The target was a LytTR family transcriptional regulator from Chitinophagaceae.

Target sequence, possibly a single domain: MYKKAFFFRQDRQLKKINLEEIIYLEAKKNYTKLYTANGSYIARISLVEAMKLLPEGKFLRVHRSYAVAADHIDVVKRDGILLASLPVEVPVSRIYYGSFTKQFTILDSADIDTGKKRTINARERRR

Starting antibody Fv, numbered sequentially along each chain: VH: DVQLKQSGPGLVQPSQSLSITCTVSGFSRTDFMVHWVRQSPGKGLEWLGVILNERNTLYNAAFISRLTISKDNSKSQVFFKMNSLQANDTGIYYCGRGHLPNLMDYWGQGTSVTVSS VL: DIQMTQTTSSLSASLGDRVTISCRASQDILDDLNWYQQKPDGTVKLLIYYASNLHSGVPSRFSGSGSGTDYSLTISNLEQEDIATYFCQQDLLLPLTFGGGTKLEIK

Structure prediction before any mutation:
């Protein structure tokens, strides 16, 4: 069963948000600010903890302070991500760039592993 | 570098419509966010709405029934139209560019609007 | 809606003075607070964003501080060009809301 929405506490009420509405996330101390085309919302959860609750692969951590919805990405640059749904460039830090881009399927023959390789590293093989 | 220039009439008769054009220059992107804010003696600064992109506009609930914000990216222009003006709509109307979603980092010069009876 | 309060509506100071303008939010706004300067001719400029970050081109005599519900704009070494009205604004949640403004006069 796939979850399509989360609830978060706001003013002693539970506020519903559909996952597909979320464009990107910003860390705000122990809170996470959720950005949508209908405005922003604040959830009482850190970005690190929020990422654990979100479906794997749908949101990418791109900066210590930002995560983006993969479905809303237009262009990935070394230092920023242009979003399809908002005229916003989300900062990308060097530490995260390699980690999240490995999840992309890149249509370039240079990015294809064309052979079977057992050389992930020597230590793994010796186990 | 980035400039916002406003045009539109300064004197409006009661129950008429106000139209303001905000032209953005010095910015290389064709898609941008523009906020609208007014300043009145009775209520100070009020946020009226924001156009996020060609498909998405958000309005202050108090104005949503009579306010339309639209844009023409080919001319780098944003259009503000408010219907049914009354005396308490008298004030200075500003457009502001949103580089970050909720931040107005550059403001237009303002359009002084007087609603005479 | 988040209410922003600037208790001091008008303030007089001498050239060279250090001035502090206060702003209070009705709830924690998590440092999502901006300061704007409105000159007497109506021109508005961003000074400070995210409570303490100086916007490009703003003189270093301007600084912002605070957290939670209480924020301040400080102007060190007042200059004649600093005659203006200063507004705080929260950008945590829509609708965006502004303080009532603090008018600064020299002398």
């Amino acid at each position: 069963m796939y979850k399509k929405a989360f609830f978060f506490r706001q003013d002693r009420q539970l506020k519903k948000i559909n996952l597909e509405e979320i464009i990107y996330l910003e860390a705000k101390k122990n809170y996470t600010k959720l950005y949508t085309a209908n405005g922003s919302y604040i959830a009482r959860i850190s970005l690190v903890e929020a990422m654990k609750l979100l479906p794997e692969g749908k949101f990418l951590r791109v900066h210590r302070s930002y995560a983006v919805a993969a479905d809303h990405i237009d262009v990935v640059k070394r230092d920023g991500i242009l979003l399809a749904s908002l005229p916003v460039e989300v900062p990308v830090s060097r530490i995260y760039y390699g980690s999240f881009t490995k999840q992309f399927t890149i249509l370039d023959s240079a990015d294809i592993d064309t052979g079977k390789k057992r050389t992930i590293n020597a230590r793994e093989r010796r186990r | 570098d980035v400039q916002l220039k406003q045009s539109g009439p300064g004197l409006v008769q009661p129950s008429q419509s106000l139209s303001i054009t905000c032209t953005v220059s010095g910015f290389s992107r064709t898609d941008f966010m523009v906020h609208w804010v007014r300043q009145s003696p009775g209520k100070g600064l009020e946020w009226l709405g924001v156009i996020l992109n060609e498909r998405n506009t958000l309005y202050n609930a108090a104005f949503i029934s009579r306010l339309t914000i639209s844009k023409d990216n080919s001319k780098s222009q944003v259009f503000f139209k408010m219907n049914s003006l009354q005396a308490n709509d008298t004030g200075i109307y500003y457009c502001g560019r949103g580089h970050l979603p909720n931040l107005m980092d550059y403001w237009g010069q303002g359009t002084s609007v007087t609603v005479s009876s | 809606d988040i209410q922003m309060t600037q208790t001091t509506s008008s303030l007089s100071a001498s050239l060279g003075d250090r001035v502090t303008i206060s702003c209070r939010a009705s709830q924690d706004i998590l440092d999502d607070l901006n300061w704007y300067q409105q000159k007497p001719d109506g021109t508005v400029k961003l000074l400070i964003y995210y409570a303490s970050n100086l916007h490009s081109g703003v003189p270093s005599r301007f600084s912002g501080s605070g957290s939670g519900t209480d924020y301040s704009l400080t102007i060190s070494n007042l200059e004649q060009e600093d005659i203006a009205t200063y507004f705080c604004q929260q950008d945590l949640l829509l609708p965006l809301t502004f303080g009532g403004g603090t008018k600064l006069e020299i002398k």

All structures were computer models, and all binding effects were predicted from them rather than measured.

The first candidate, heavy-chain L58Y/N102Q with light-chain L93K, was predicted to be strongly affinity-reducing relative to the starting design, which remained the reference. Heavy-chain L58 (CDR-H2) had rested against target N38, heavy-chain N102 (CDR-H3) had grazed target K33 and S40, and light-chain L93 (CDR-L3) had leaned on target Y41. The candidate could not be placed reliably on the target. Crowding by tyrosine or an added positive charge near the target's lysines might have been responsible, but the mutations were not separated.

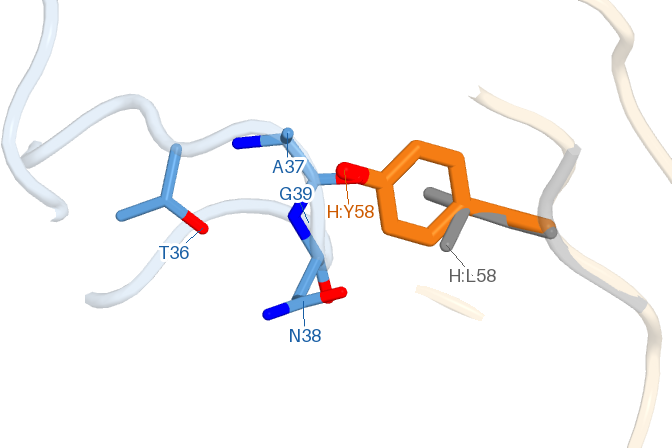
Heavy-chain L58Y laid onto the reference pose near target T36 to G39, with the old side chain in gray, the new one in orange and target residues in blue. Dashes in these pictures mark polar contacts in a single prediction; the description keeps to bonds found in a majority of the models.

After heavy-chain N53V, the modelled interface was plausibly far less stable. In CDR-H2, N53 had hydrogen-bonded to the backbone of target S85, in a loop. Valine's side chain cannot make that bond, and no dependable binding pose emerged. Since this was the only mutation, the polar link probably helped to anchor the heavy chain.

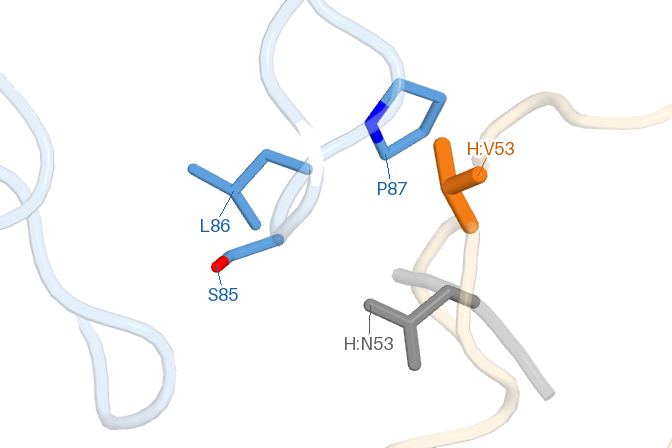
Heavy-chain N53V laid onto the reference pose beside target S85, L86 and P87.

The model indicated that light-chain D32N greatly weakened the interface. This CDR-L1 aspartate had lain against target K28 and formed salt bridges with both K28 and K33. Asparagine keeps nearly the same shape but has no charge, and with it the binding pose became uncertain. The lysine pair therefore seemed to need a negative partner.

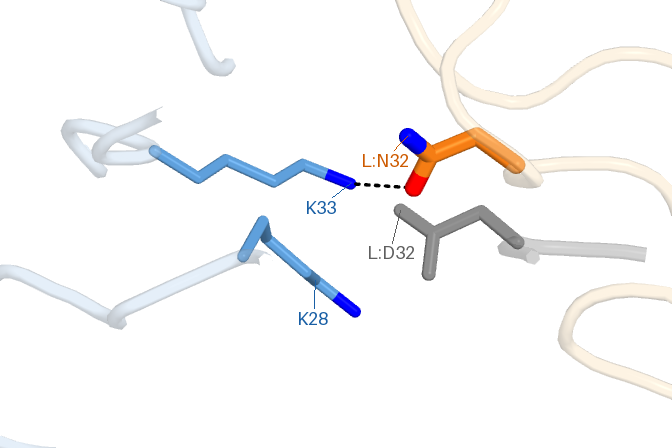
Light-chain D32N with target K28 and K33.

When light-chain D91I was introduced, the predicted complex was tighter, and this candidate became the reference. Position 91 in CDR-L3 hydrogen-bonded to target K33 through its own backbone both before and after, so the contacts did not explain the gain. The aspartate had made no salt bridge, and isoleucine may have spared the cost of partly burying an unpaired charge.

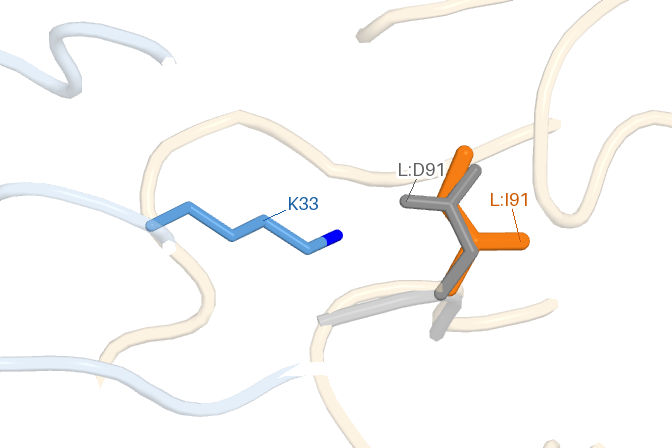
Light-chain D91I beside target K33.

Relative to the new reference, heavy-chain N56E/P101V reduced predicted binding and was dropped. N56 in CDR-H2 had only brushed target A37, and glutamate made similarly faint contact with target A37 and S85. In CDR-H3, P101 had packed against target Y35 and V88, whereas valine scarcely reached Y35. That loss of nonpolar contact was a likely cause, although the glutamate may have contributed.

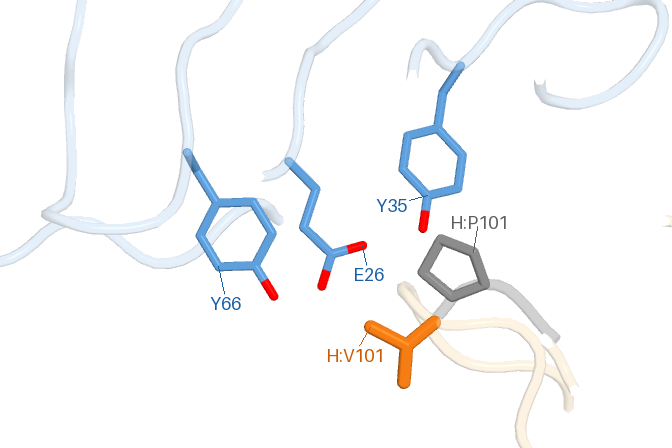
Heavy-chain P101V near target E26, Y35 and Y66, with the old binder laid onto the new pose.

With heavy-chain P101Y/L103I in the binder, predicted affinity rose, and both CDR-H3 mutations were carried forward. Where proline had contacted target Y35 and V88, tyrosine packed against Y35, G39 and L86 and hydrogen-bonded to the backbone of target T36 and G39. Its ring and hydroxyl seemed well matched to a site with both nonpolar surface and accessible backbone. Elsewhere, heavy-chain M33 gained contact with target L86, heavy-chain L58 reached target G39, and light-chain Y50 formed a hydrogen bond to target E26. Position 103 had no lasting target contact in either form, so tyrosine was the likelier contributor, though it was not tested alone.

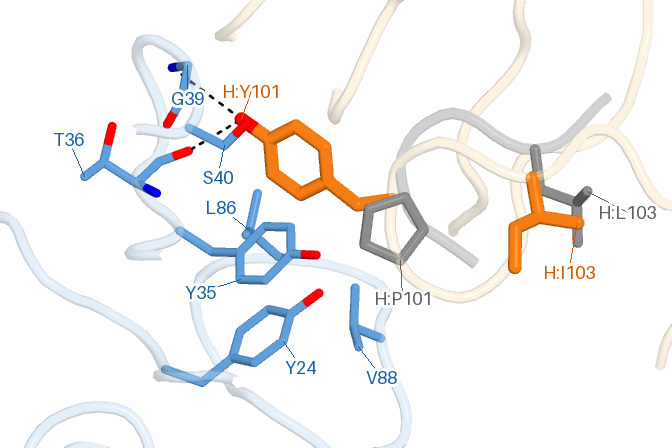
Heavy-chain P101Y/L103I with target residues including Y35, T36, G39, L86 and V88.

Heavy-chain M33Y with light-chain Y50K was classed as strongly affinity-reducing in the prediction. In CDR-H1, methionine had covered target L86 and P87, while tyrosine shifted to P87 and V88. In CDR-L2, lysine replaced the hydrogen bond to target E26 with a salt bridge, but also put a positive charge close to target K28. Heavy-chain Y101 lost its packing on target Y35 and its bond to T36, and heavy-chain N56 came away from target A37. Repulsion, displacement by the bulky ring, or both apparently outweighed the new ion pair.

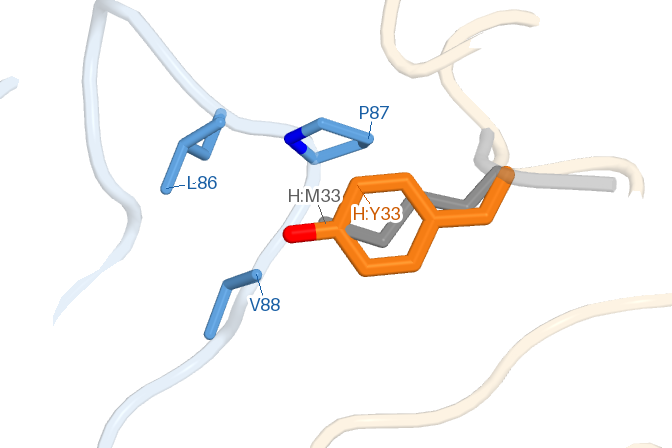
Heavy-chain M33Y against target L86, P87 and V88.

The modelled interface after heavy-chain D31S was plausibly as stable as before, and the reference was kept. This CDR-H1 aspartate had rested on target P87, which the smaller serine only skimmed, while heavy-chain R29 picked up contact with target L82. Proline offers an acid no charged partner, which may explain why the aspartate was dispensable.

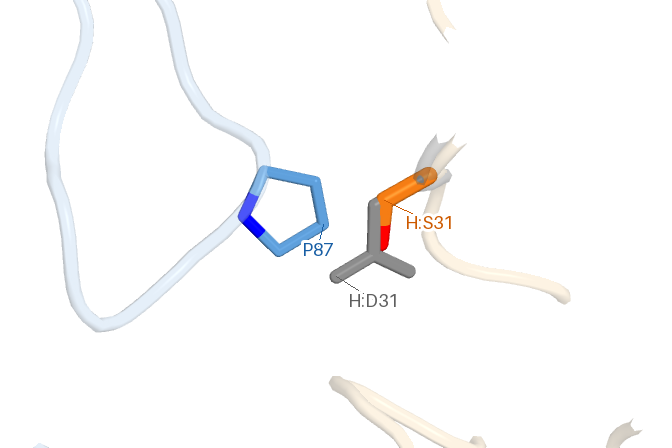
Heavy-chain D31S next to target P87.

According to the model, heavy-chain M33I/G98A with light-chain N53K strengthened the interface, making this candidate the reference. Isoleucine kept methionine's contact with target P87 but not with L86. Heavy-chain L52 also left target L86, and heavy-chain L58 left target G39. Neither heavy-chain 98 (CDR-H3) nor light-chain 53 (CDR-L2) engaged the target steadily before or after. The contacts thus gave no explanation. Isoleucine and alanine, being less flexible than the residues they replaced, might have steadied the loops, but no single mutation could be credited.

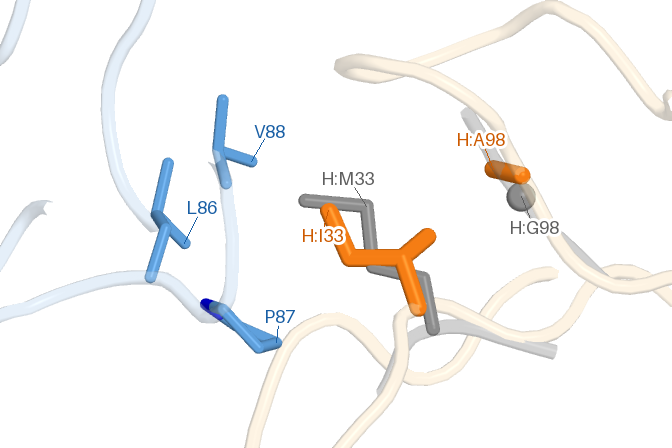
Heavy-chain M33I/G98A near target L86, P87 and V88.

When heavy-chain F32L and light-chain L30Y/D31E were introduced together, the predicted complex was weaker. Heavy-chain 32 in CDR-H1 remained in marginal contact with target P87. In CDR-L1, tyrosine kept leucine's packing on target K28 and Y31 and added I42, while glutamate preserved aspartate's salt bridge with target K29. Nothing in these contacts accounted for the decline. A longer, more mobile acid or poorer packing within the binder were possibilities.

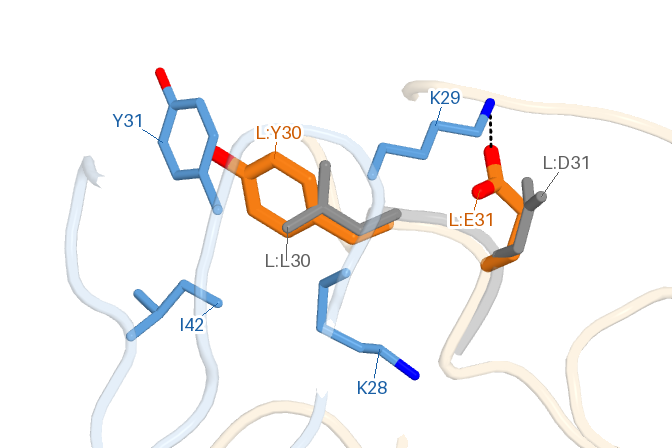
Light-chain L30Y/D31E with target K28, K29, Y31 and I42.

Heavy-chain D31N/N102D did essentially nothing to predicted binding and was not adopted. Asparagine at 31 lay on target P87 as aspartate had, again suggesting that charge mattered little there. At 102, a glancing contact with target K33 became a salt bridge, but the backbone of light-chain L92 lost its hydrogen bond to the same lysine. The new acid may simply have traded one interaction for another at an already well-supplied residue.

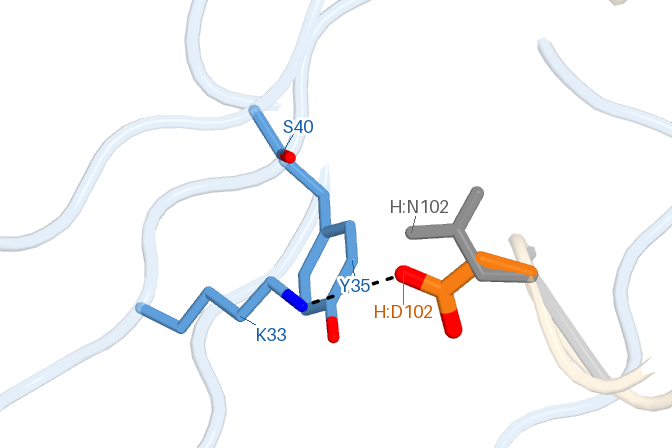
Heavy-chain N102D near target K33, Y35 and S40.

With light-chain L93V in the binder, predicted affinity held, and the reference was unchanged. By this stage L93 made only a fleeting contact with target I42, and the shorter valine made no consistent contact at all. This CDR-L3 side chain apparently contributed little in the current pose.

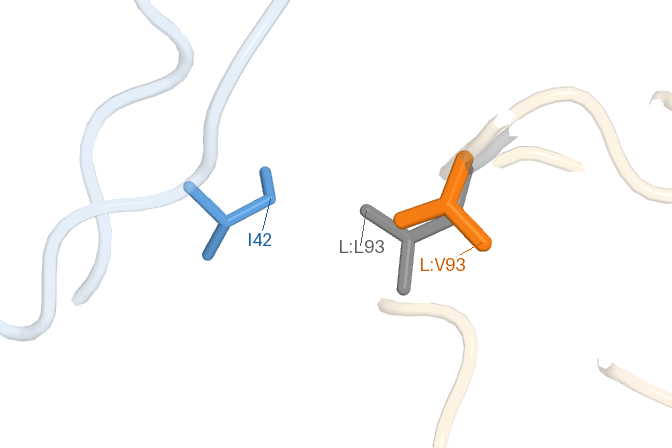
Light-chain L93V near target I42.

Heavy-chain I33L/L58Y with light-chain L92V was predicted to be strongly affinity-reducing. In the reference, heavy-chain I33 sat on target P87 and heavy-chain L58 on target N38, while light-chain L92 (CDR-L3) packed against target I42 and bonded to K33 through its backbone. The candidate yielded no trustworthy pose. Both candidates containing L58Y had now lost their pose, hinting that tyrosine fitted poorly against the target loop around N38, but each had carried other mutations.

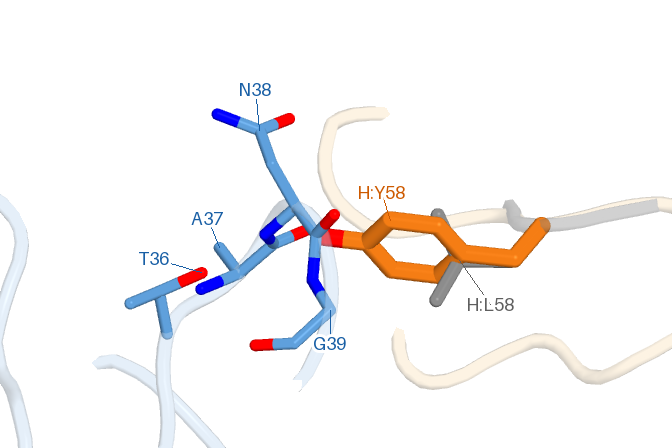
Heavy-chain L58Y laid onto the reference pose beside target T36, A37, N38 and G39.

After heavy-chain I33M/N56W, the modelled interface was plausibly much less stable. Position 33 still contacted target P87, and tryptophan lay on target A37 as asparagine had. However, heavy-chain N53 lost its bond to the target S85 backbone, light-chain Y50 lost its bond to target E26, and heavy-chain D31 left target P87. New contacts from heavy-chain L52 to target P87 and from the light-chain L92 backbone to target S40 evidently did not compensate. Earlier references had accommodated methionine, so the large indole may have shifted the pose, although undoing M33I could also have cost something.

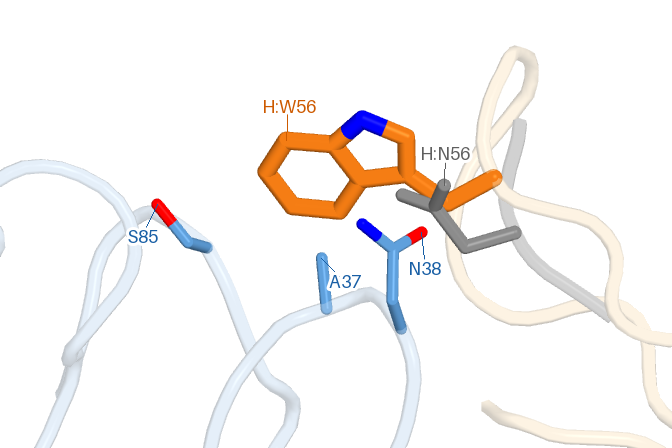
Heavy-chain N56W beside target A37, N38 and S85.

The model indicated that heavy-chain L100I with light-chain D32W/L92G severely weakened the interface, and it gave no reliable pose. Heavy-chain L100 in CDR-H3 had only skirted target Y24, Y66 and V88 to P91. Light-chain D32 had bridged target K28 and K33 despite the nearby negative charge of target E26, and light-chain L92 had covered target I42. Tryptophan removed the charge and glycine removed the packing side chain. Given D32N, losing the acid could have sufficed.

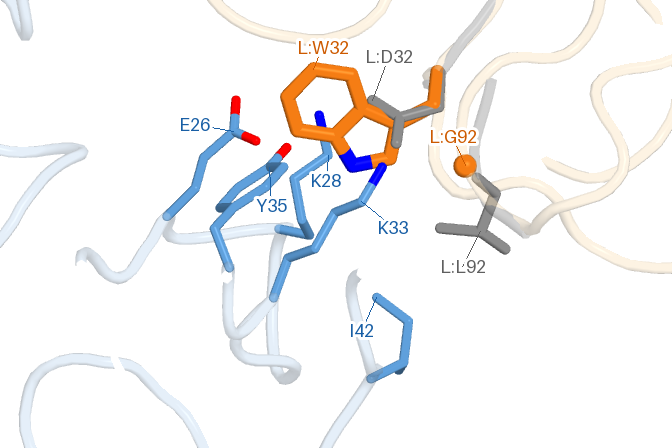
Light-chain D32W/L92G laid onto the reference pose with target E26, K28, K33, Y35 and I42.

When heavy-chain F32Y and light-chain L92F were introduced, the predicted complex was essentially no different, and the reference stood. Heavy-chain 32 still hardly reached target P87. Light-chain F92 reproduced leucine's packing on target I42 and its backbone bond to K33, suggesting that this site accepted either large hydrophobic side chain.

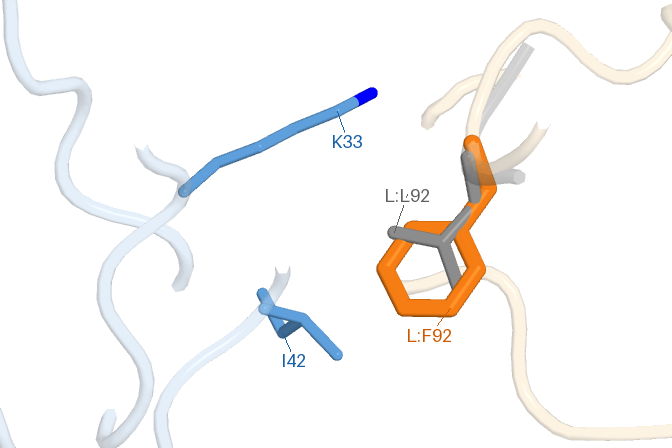
Light-chain L92F with target K33 and I42.

The best design overall carried heavy-chain M33I/G98A/P101Y/L103I and light-chain N53K/D91I. It had a confidently modelled interface and was predicted to bind far better than the starting design.

Final sequence: VH: DVQLKQSGPGLVQPSQSLSITCTVSGFSRTDFIVHWVRQSPGKGLEWLGVILNERNTLYNAAFISRLTISKDNSKSQVFFKMNSLQANDTGIYYCGRAHLYNIMDYWGQGTSVTVSS VL: DIQMTQTTSSLSASLGDRVTISCRASQDILDDLNWYQQKPDGTVKLLIYYASKLHSGVPSRFSGSGSGTDYSLTISNLEQEDIATYFCQQILLLPLTFGGGTKLEIK

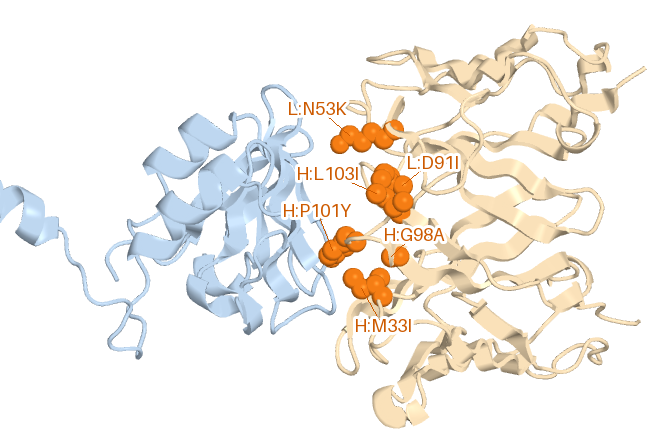
The whole final complex, with the target in pale blue, the binder in pale orange and side chains that differ from the start as orange spheres.

Against this target, the predictions favored a light chain that met the lysine-rich strands with acids and a heavy chain fitted to the T36 to G39 and S85 to V88 loops. The clearest requirements, each tested alone, were a negative charge at light-chain 32 for target K28 and K33 and a hydrogen-bonding asparagine at heavy-chain 53 for the S85 backbone. Isoleucine was preferred to aspartate at light-chain 91. Tyrosine at heavy-chain 101 appeared to suit target Y35 and the neighboring loop backbone, although it arrived with another mutation.

Supporting contacts came from light-chain D31 at target K29, light-chain Y50 at target E26, leucine or phenylalanine at light-chain 92 on target I42, and aliphatic residues at light-chain 30 and heavy-chain 33, 52 and 58. Heavy-chain 31 and light-chain 93 tolerated modest changes. The predictions argued against removing the charge at light-chain 32 or the polar group at heavy-chain 53. Less certainly, since these came in combinations, they disfavored large aromatics at heavy-chain 33, 56 and 58, lysine close to target K28, and small side chains at light-chain 92. An added salt bridge brought no predicted benefit when existing hydrogen bonds were lost alongside it.